# An antibody Fv against a four-helix bundle

## The starting interface

The starting design was an antibody Fv set against the helices of a four-helix bundle protein from Candidatus Amesbacteria. All structures here were computed, and every change in binding is a model's prediction, with nothing measured.

Target sequence: MNKKVFTNQLLRSTTSIGANFEEATESQTGKDVIYKLSVVKKEAKENLYWLDLISEAFPVLKVNCATLLQENVELIRIFASIISKKKANLNY

Starting design: VH: EVQLVESGGGLVQPGGSLRLSCAASGFKIWYPDIHWVRQAPGKGLEWVASIEIIVGETSYADSVKGRFTISADTSKNTAYLQMNSLRAEDTAVYYCAREMFSGGSDHGGDGFDYWGQGTLVTVSS VL: DIQMTQSPSSLSASVGDRVTITCRASQSIYNYLAWYQQKPGKAPKLLIYSASSLQSGVPSRFSGSRSGTDFTLTISSLQPEDFATYYCQQLYGDVFTFGQGTKVEIK

This is the structural model for those sequences.
Amino acid sequence: MNKKVFTNQLLRSTTSIGANFEEATESQTGKDVIYKLSVVKKEAKENLYWLDLISEAFPVLKVNCATLLQENVELIRIFASIISKKKANLNY
Amino acid sequence: EVQLVESGGGLVQPGGSLRLSCAASGFKIWYPDIHWVRQAPGKGLEWVASIEIIVGETSYADSVKGRFTISADTSKNTAYLQMNSLRAEDTAVYYCAREMFSGGSDHGGDGFDYWGQGTLVTVSS
Amino acid sequence: DIQMTQSPSSLSASVGDRVTITCRASQSIYNYLAWYQQKPGKAPKLLIYSASSLQSGVPSRFSGSRSGTDFTLTISSLQPEDFATYYCQQLYGDVFTFGQGTKVEIK
Repeated sequence: MNKKVFTNQLLRSTTSIGANFEEATESQTGKDVIYKLSVVKKEAKENLYWLDLISEAFPVLKVNCATLLQENVELIRIFASIISKKKANLNY
Repeated sequence: EVQLVESGGGLVQPGGSLRLSCAASGFKIWYPDIHWVRQAPGKGLEWVASIEIIVGETSYADSVKGRFTISADTSKNTAYLQMNSLRAEDTAVYYCAREMFSGGSDHGGDGFDYWGQGTLVTVSS
Repeated sequence: DIQMTQSPSSLSASVGDRVTITCRASQSIYNYLAWYQQKPGKAPKLLIYSASSLQSGVPSRFSGSRSGTDFTLTISSLQPEDFATYYCQQLYGDVFTFGQGTKVEIK
């Protein structure tokens, strides 16, 4: 499989996360924030998929991909925590 | 090749318990959300439970909340549905499914792209 | 919970017909909707995800669309293998509700 195809998919995924996070911070309602952060979380999980594929296709990159996988997992957990807090606040 | 195989179905009396297994191959269950969906004989699909393993979050349909527990063991690449206090209305074929980018698709995660064959649970006196 | 009202519950059609099935969500679910095909004795098969995206390996005669909370599955020219039951599903909330199904039968 072409290394450029994997790199382009990862770049697209990472760029989309940044754009959607910025959009979420501009939202005017709690429900809109929850929706937009849920999109951001889903895109971060897409990064995990591509990083796993890259690490399997190119074993020389495995250590570097493992580091990025861990950072992505931490981001996903942060987003989930923010979403959960926002949902709890809306139930007041 | 992506595959999900359910097991553990059978005949059980009301009030009894049963544990279903969903063995995955061709992918790591850690990445996608894993779901259980049931279908009573001659009826439609009913979503039962989900687990997001990365975050450790679970969700349940009201009809099973407090009685069913979804879990996973990543070392065995297997998800489970522990069903307690079973009732006649729990009689159904139980499917496990994944919510992820489909194997050949560039975009996924908004549908259940792979399903197991189902396992029959019959709750009868 | 988000309710999905699917219609019709059944329909009869001939090979070559254009078939339309609708689902209405009880609140906004954005594009978090999937369509499935199920044949007797088989697990459901994903057709459409994200309201309008065609799943890999699914024939191009299948399409999905959204207008607000109204979602439509269209089969442009019905084939013999398309006689089945179809379900919509919302994936926006914490509970992933299915429509009640639409059985497509041969006329």

Residues are numbered sequentially along each chain, without an antibody numbering scheme. Binder residues are labelled heavy or light.

Heavy D33, E52 and D110 formed salt bridges with the target's lysines K41, K42 and K45. Beside these, heavy Y31, M100 and F101 lay against the surface around target L48 and Y49, while heavy W30, I54 and V55 covered target V73, I76 and A80. Light Y30 and Y32 rested on target Y35. Further salt bridges joined heavy K28 to target D52 and light D94 to target K87.

## CDR-H2 and the aromatic contacts

The first variant, heavy E52W + light Y30W + light Y32W, was less likely to bind than the start, by the model. It removed the carboxylate that paired with target K41 and K45 and enlarged both rings on target Y35. No reliable pose emerged, so lost charge pairing and crowding were both possible causes.

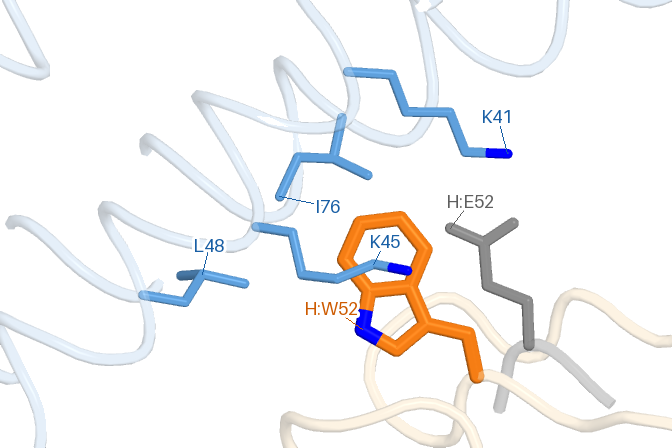
Heavy E52W near target K41, K45, L48 and I76, with the old side chain gray, the new one orange and target residues blue. Throughout, dashed lines are the polar contacts of just the one model drawn; the text goes by what most predictions agree on, which may be fewer bonds.

Heavy W30F + heavy I54L + light Y30I left the predicted chance of binding about the same. Heavy L54 kept the isoleucine's contacts, including a backbone hydrogen bond to target R77, and also reached target L48. Heavy F30 lost hold of target V73, and light I30 still packed on target Y35 but had no hydroxyl to bond with target D32. The start remained the current lead.

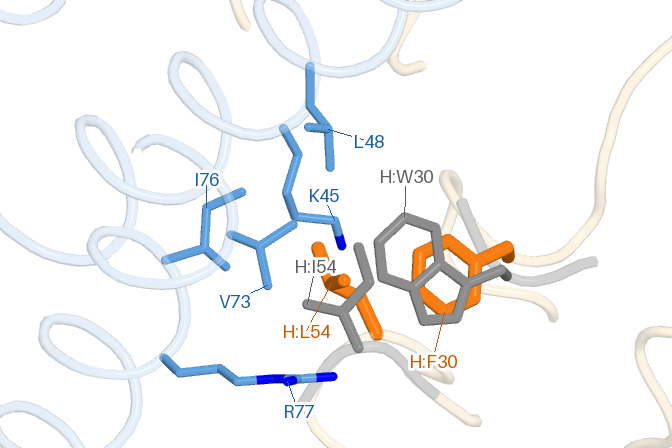
Heavy I54L and W30F beside target K45, L48, V73, I76 and R77.

With heavy I54F + heavy F101V, the model judged binding less likely and found no dependable pose. A rigid ring may have fitted poorly between target K45 and I76, or valine may have been too short to replace the phenylalanine on target E46 and Y49.

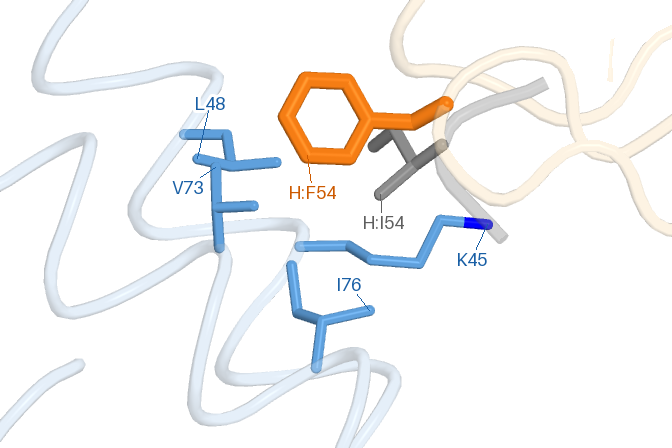
Heavy I54F among target K45, L48, V73 and I76.

Heavy I54G + light Y32F + light Y92F also lowered the predicted likelihood of binding. Glycine removed the side chain that packed on target K45 and I76, and both tyrosines near target Y35 lost their hydroxyls. The pose was too uncertain to show which loss mattered.

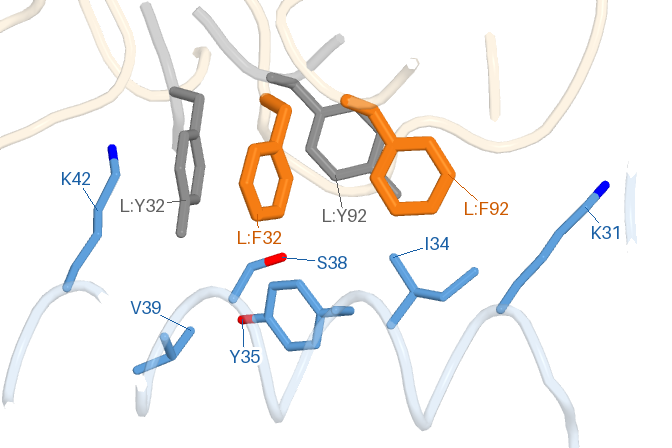
Light Y92F and Y32F near target K31, Y35, S38 and V39.

## CDR-H1 and CDR-H3

Heavy W30F + heavy D110N was more likely to bind, by the model, and became the current lead. The contacts did not explain this. Heavy F30 gave up the tryptophan's packing on target V73 and only grazed L48, while neutral heavy N110 lost the salt bridge to target K42.

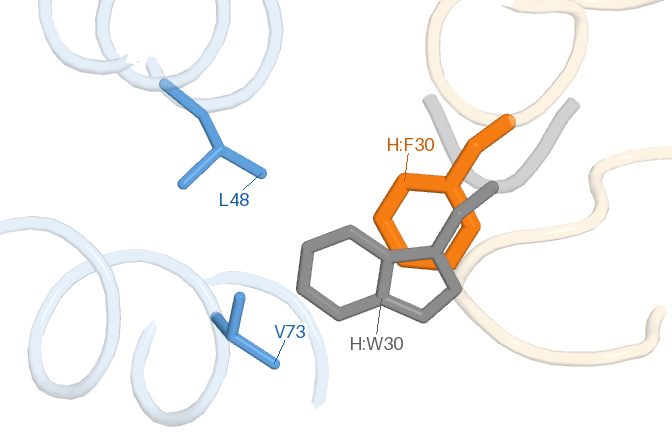
Heavy W30F beside target L48 and V73.

Adding heavy P32F + heavy G108A raised the predicted likelihood of binding again, and both swaps were carried forward. The proline had made no lasting contact, whereas heavy F32 packed on target Y49. Heavy A108 brushed target Y35 and V39, where the glycine had brushed K42, and heavy F101 gained packing on target K45. Covering the target's tyrosine with another ring plausibly helped, although neither swap was tested alone.

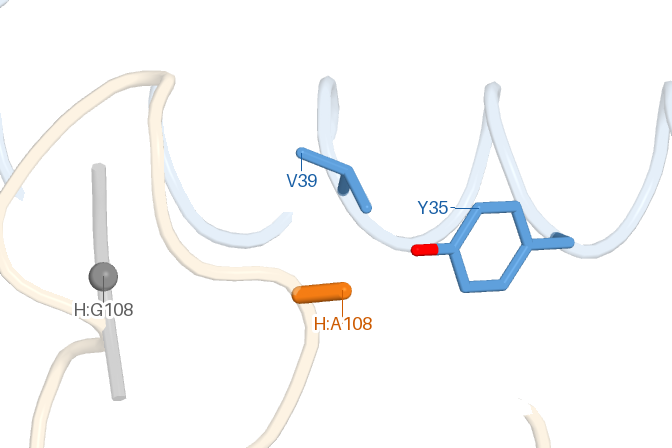
Heavy G108A near target Y35 and V39, with the old binder laid onto the new pose.

The model saw little difference with heavy I34M + heavy H107S + heavy N110S, so the lead stayed. Heavy position 34 had no stable target contact with either side chain, and position 107 remained peripheral. Heavy S110 hydrogen-bonded to target K42, which the asparagine had packed against in the lead.

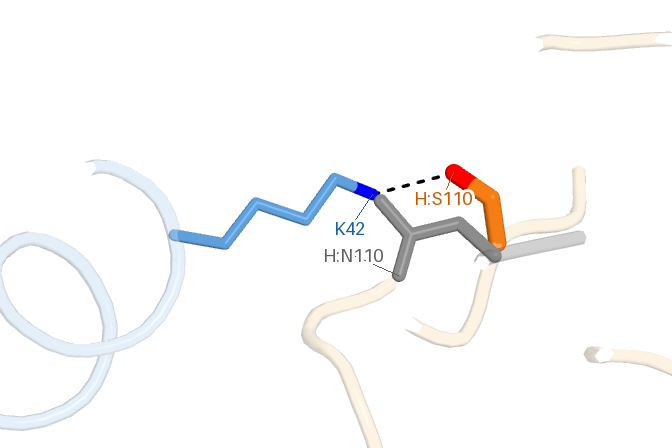
Heavy N110S next to target K42.

Heavy E52W + heavy G104K was predicted to be far less likely to bind, and it had no trustworthy pose. The lysine replaced a glycine that skimmed target R12, S16 and E43. Both variants containing heavy E52W had now fared worse, suggesting that target K41 and K45 needed an acidic partner, though other swaps accompanied it each time.

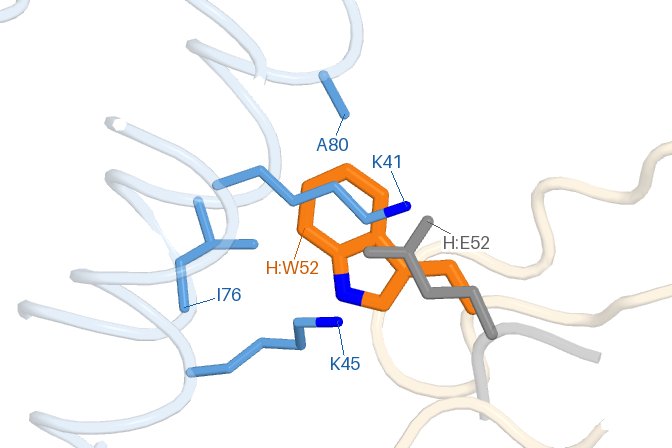
Heavy E52W near target K41, K45, I76 and A80.

Heavy H107S alone made no real difference to predicted binding and was set aside. Histidine had only brushed target V39, and serine brushed V39 and E43, so little was there to gain or lose.

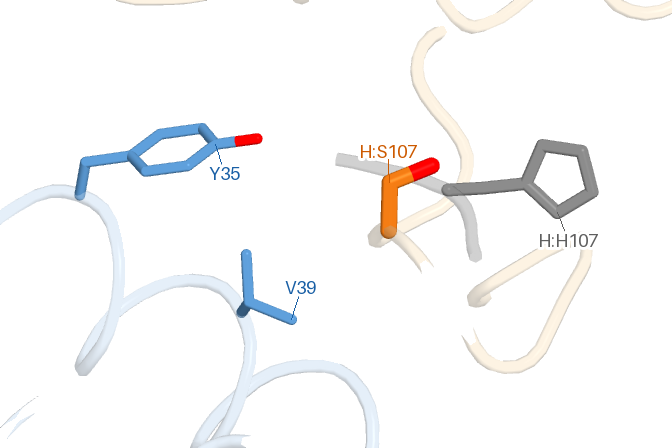
Heavy H107S near target Y35 and V39.

## CDR-H2 and CDR-L1

Heavy E52D was about as likely to bind as the current lead, by the model, and was not kept. The shorter acid still paired with target K41 and K45, but the pose shifted. Heavy E57 gained salt bridges to target K41 and K87, and the heavy G103 backbone bonded to target E46. Meanwhile heavy I54 lost its bond to target R77, and light Y30 left target D32 and Y35. These gains and losses may have cancelled.

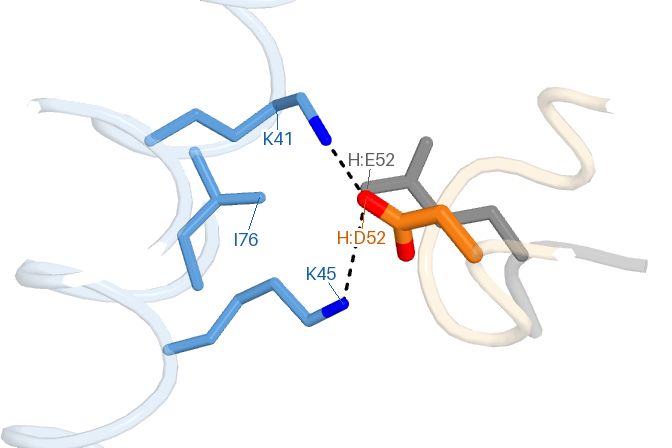
Heavy E52D with target K41, K45 and I76.

The single swap heavy V55Y made binding far less likely in the model. Valine had packed on the small target A80, but tyrosine lay on target I76, and heavy I54 lost both its packing there and its backbone bond to target R77. New contacts from heavy E57 and G103 did not compensate. The large ring apparently displaced its neighbor from a close-fitting site.

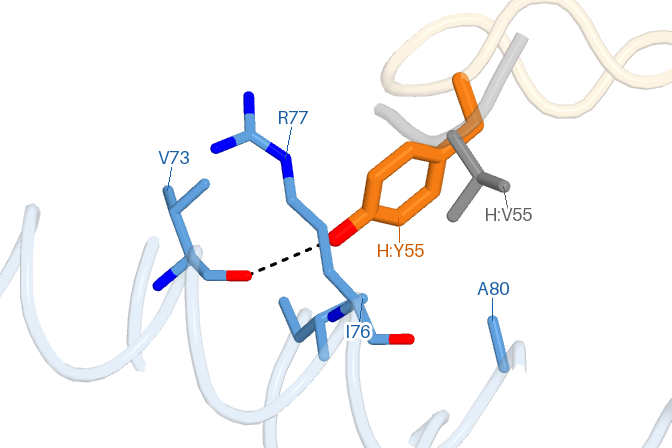
Heavy V55Y beside target V73, I76, R77 and A80.

Light Y32D improved the modelled chance of binding and became the current lead. The tyrosine had only packed on target Y35, whereas aspartate both packed and accepted a hydrogen bond from it. Heavy A108 also gained a backbone bond to target Y35 and packing on S38. The smaller side chain probably supplied a polar partner while leaving room for CDR-H3 to settle.

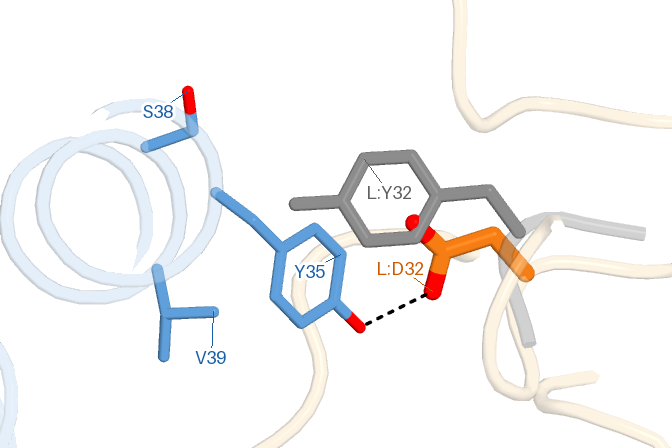
Light Y32D with target Y35, S38 and V39.

On this new lead, heavy E52D again left predicted binding essentially unchanged and was dropped. The salt bridges to target K41 and K45 survived, although packing on K45 was lost, as were heavy F30's packing on target V73 and heavy A108's bond to target Y35. Charge seemed to matter more than length at heavy position 52.

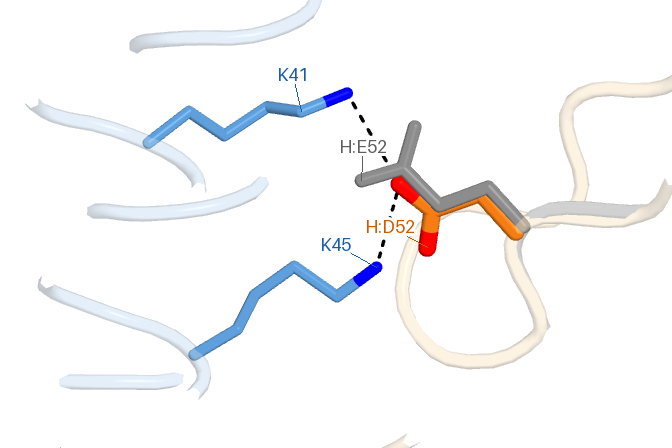
Heavy E52D facing target K41 and K45.

## CDR-H3 and CDR-L3

Heavy G104K + heavy N110D was neither more nor less likely to bind, by the model, so the lead held. Heavy K104 lost the glycine's backbone bond to target E46, while heavy D110 restored the salt bridge to target K42. Heavy M100 and F101 also engaged that lysine, and the heavy S105 backbone bonded to target N20. Tolerance of G104K here pointed further toward E52W as the cause of their earlier joint drop.

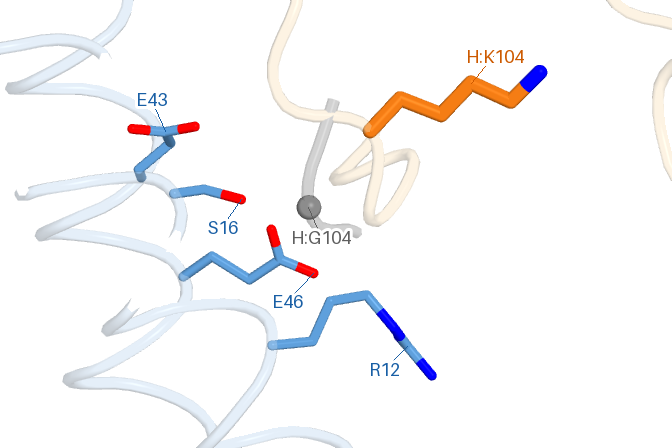
Heavy G104K near target R12, S16, E43 and E46.

Binding became less likely, in the model, with heavy F101T + light Y92R. Threonine kept contact with target K45 and E46 but no longer reached Y49. Arginine still packed on target Y35 but lost the hydrogen bond from light Y92 to the target's own Y92. CDR-H3 gained bonds to target K42, yet heavy A108 left target Y35 and heavy K28 lost a salt bridge to target E56. Both variants that shrank heavy F101 fared worse, hinting that its ring mattered, though neither isolated it.

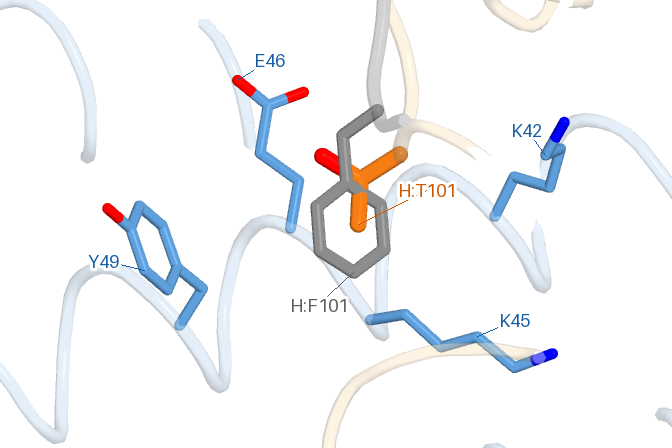
Heavy F101T beside target K42, K45, E46 and Y49.

Heavy G104P + heavy D106T left the prediction about level and was not adopted. Proline lost the backbone bond to target E46, and threonine lost the aspartate's faint contact with target N20 and V39. This stretch of the loop appeared to bear little of the interface.

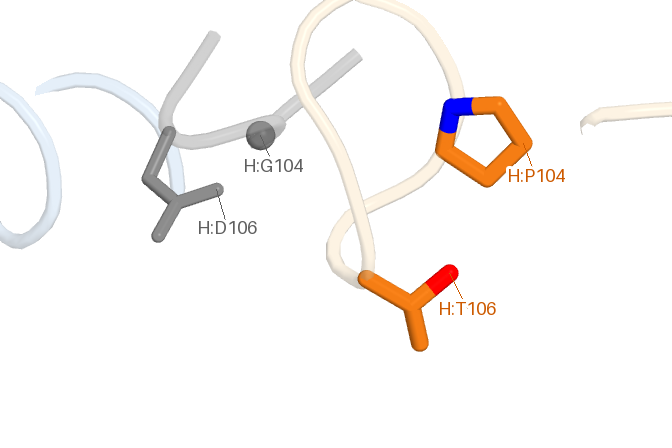
Heavy G104P and D106T, with the old binder laid onto the new pose and no target residue close enough to draw.

Heavy D106G + heavy H107S + light F96A was more likely to bind, by the model, and took the lead. Heavy G106 and S107 made only glancing contacts around target Y35 and V39, and light position 96 had no stable target contact before or after. However, heavy M100 gained a backbone bond to target K42, and heavy F101 packed against the same lysine. Smaller side chains may have let CDR-H3 sit closer, but no one swap could take the credit.

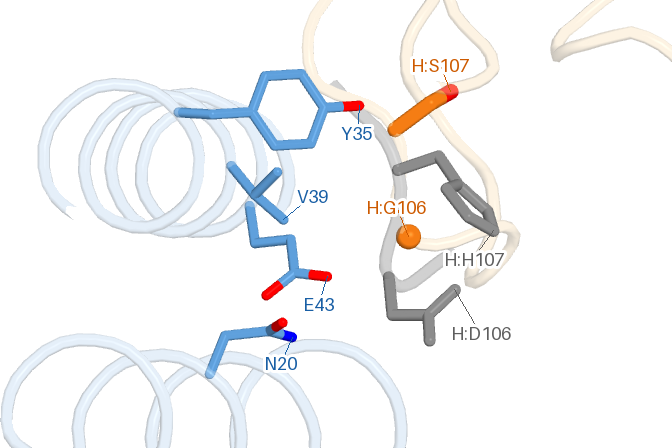
Heavy D106G and H107S near target N20, Y35, V39 and E43.

## What the target wants

That variant was the best overall and was predicted to be far more likely to bind than the start, with a confidently modelled interface. It carried heavy W30F + P32F + D106G + H107S + G108A + D110N and light Y32D + F96A.

Final design: VH: EVQLVESGGGLVQPGGSLRLSCAASGFKIFYFDIHWVRQAPGKGLEWVASIEIIVGETSYADSVKGRFTISADTSKNTAYLQMNSLRAEDTAVYYCAREMFSGGSGSAGNGFDYWGQGTLVTVSS VL: DIQMTQSPSSLSASVGDRVTITCRASQSIYNDLAWYQQKPGKAPKLLIYSASSLQSGVPSRFSGSRSGTDFTLTISSLQPEDFATYYCQQLYGDVATFGQGTKVEIK

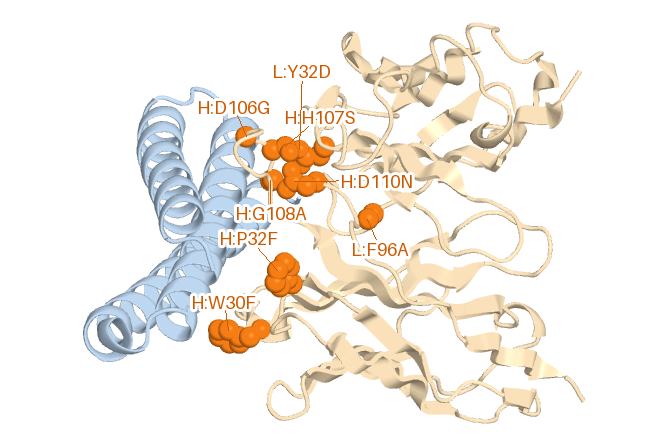
The whole final complex, with the target pale blue, the binder pale orange and side chains that differ from the start shown as orange spheres.

The predictions favored acids facing the target's lysines: heavy D33 at K45, either glutamate or aspartate at heavy 52 for K41 and K45, and heavy E99 at K42. Heavy 110 did not need a charge. Salt bridges from heavy K28 to target D52 and E56, and from light D94 to target K87, completed the charge pairing.

Around target Y49, the favored designs had aromatic rings at heavy 31, 32 and 101. The patch at target V73, I76 and A80 suited compact aliphatic residues, with isoleucine or leucine at heavy 54 and valine at heavy 55. Target Y35 was best served by aspartate at light 32, flanked by tyrosines at light 30 and 92. Small residues at heavy 106 to 108 accompanied a close fit of CDR-H3 along target Y35 to K42.

The clearest thing to avoid, by the model, was a bulky ring at heavy 55. With less certainty, since these swaps came in combinations, the predictions also disfavored tryptophan at heavy 52, phenylalanine or glycine at heavy 54, smaller residues at heavy 101, and replacing light Y92.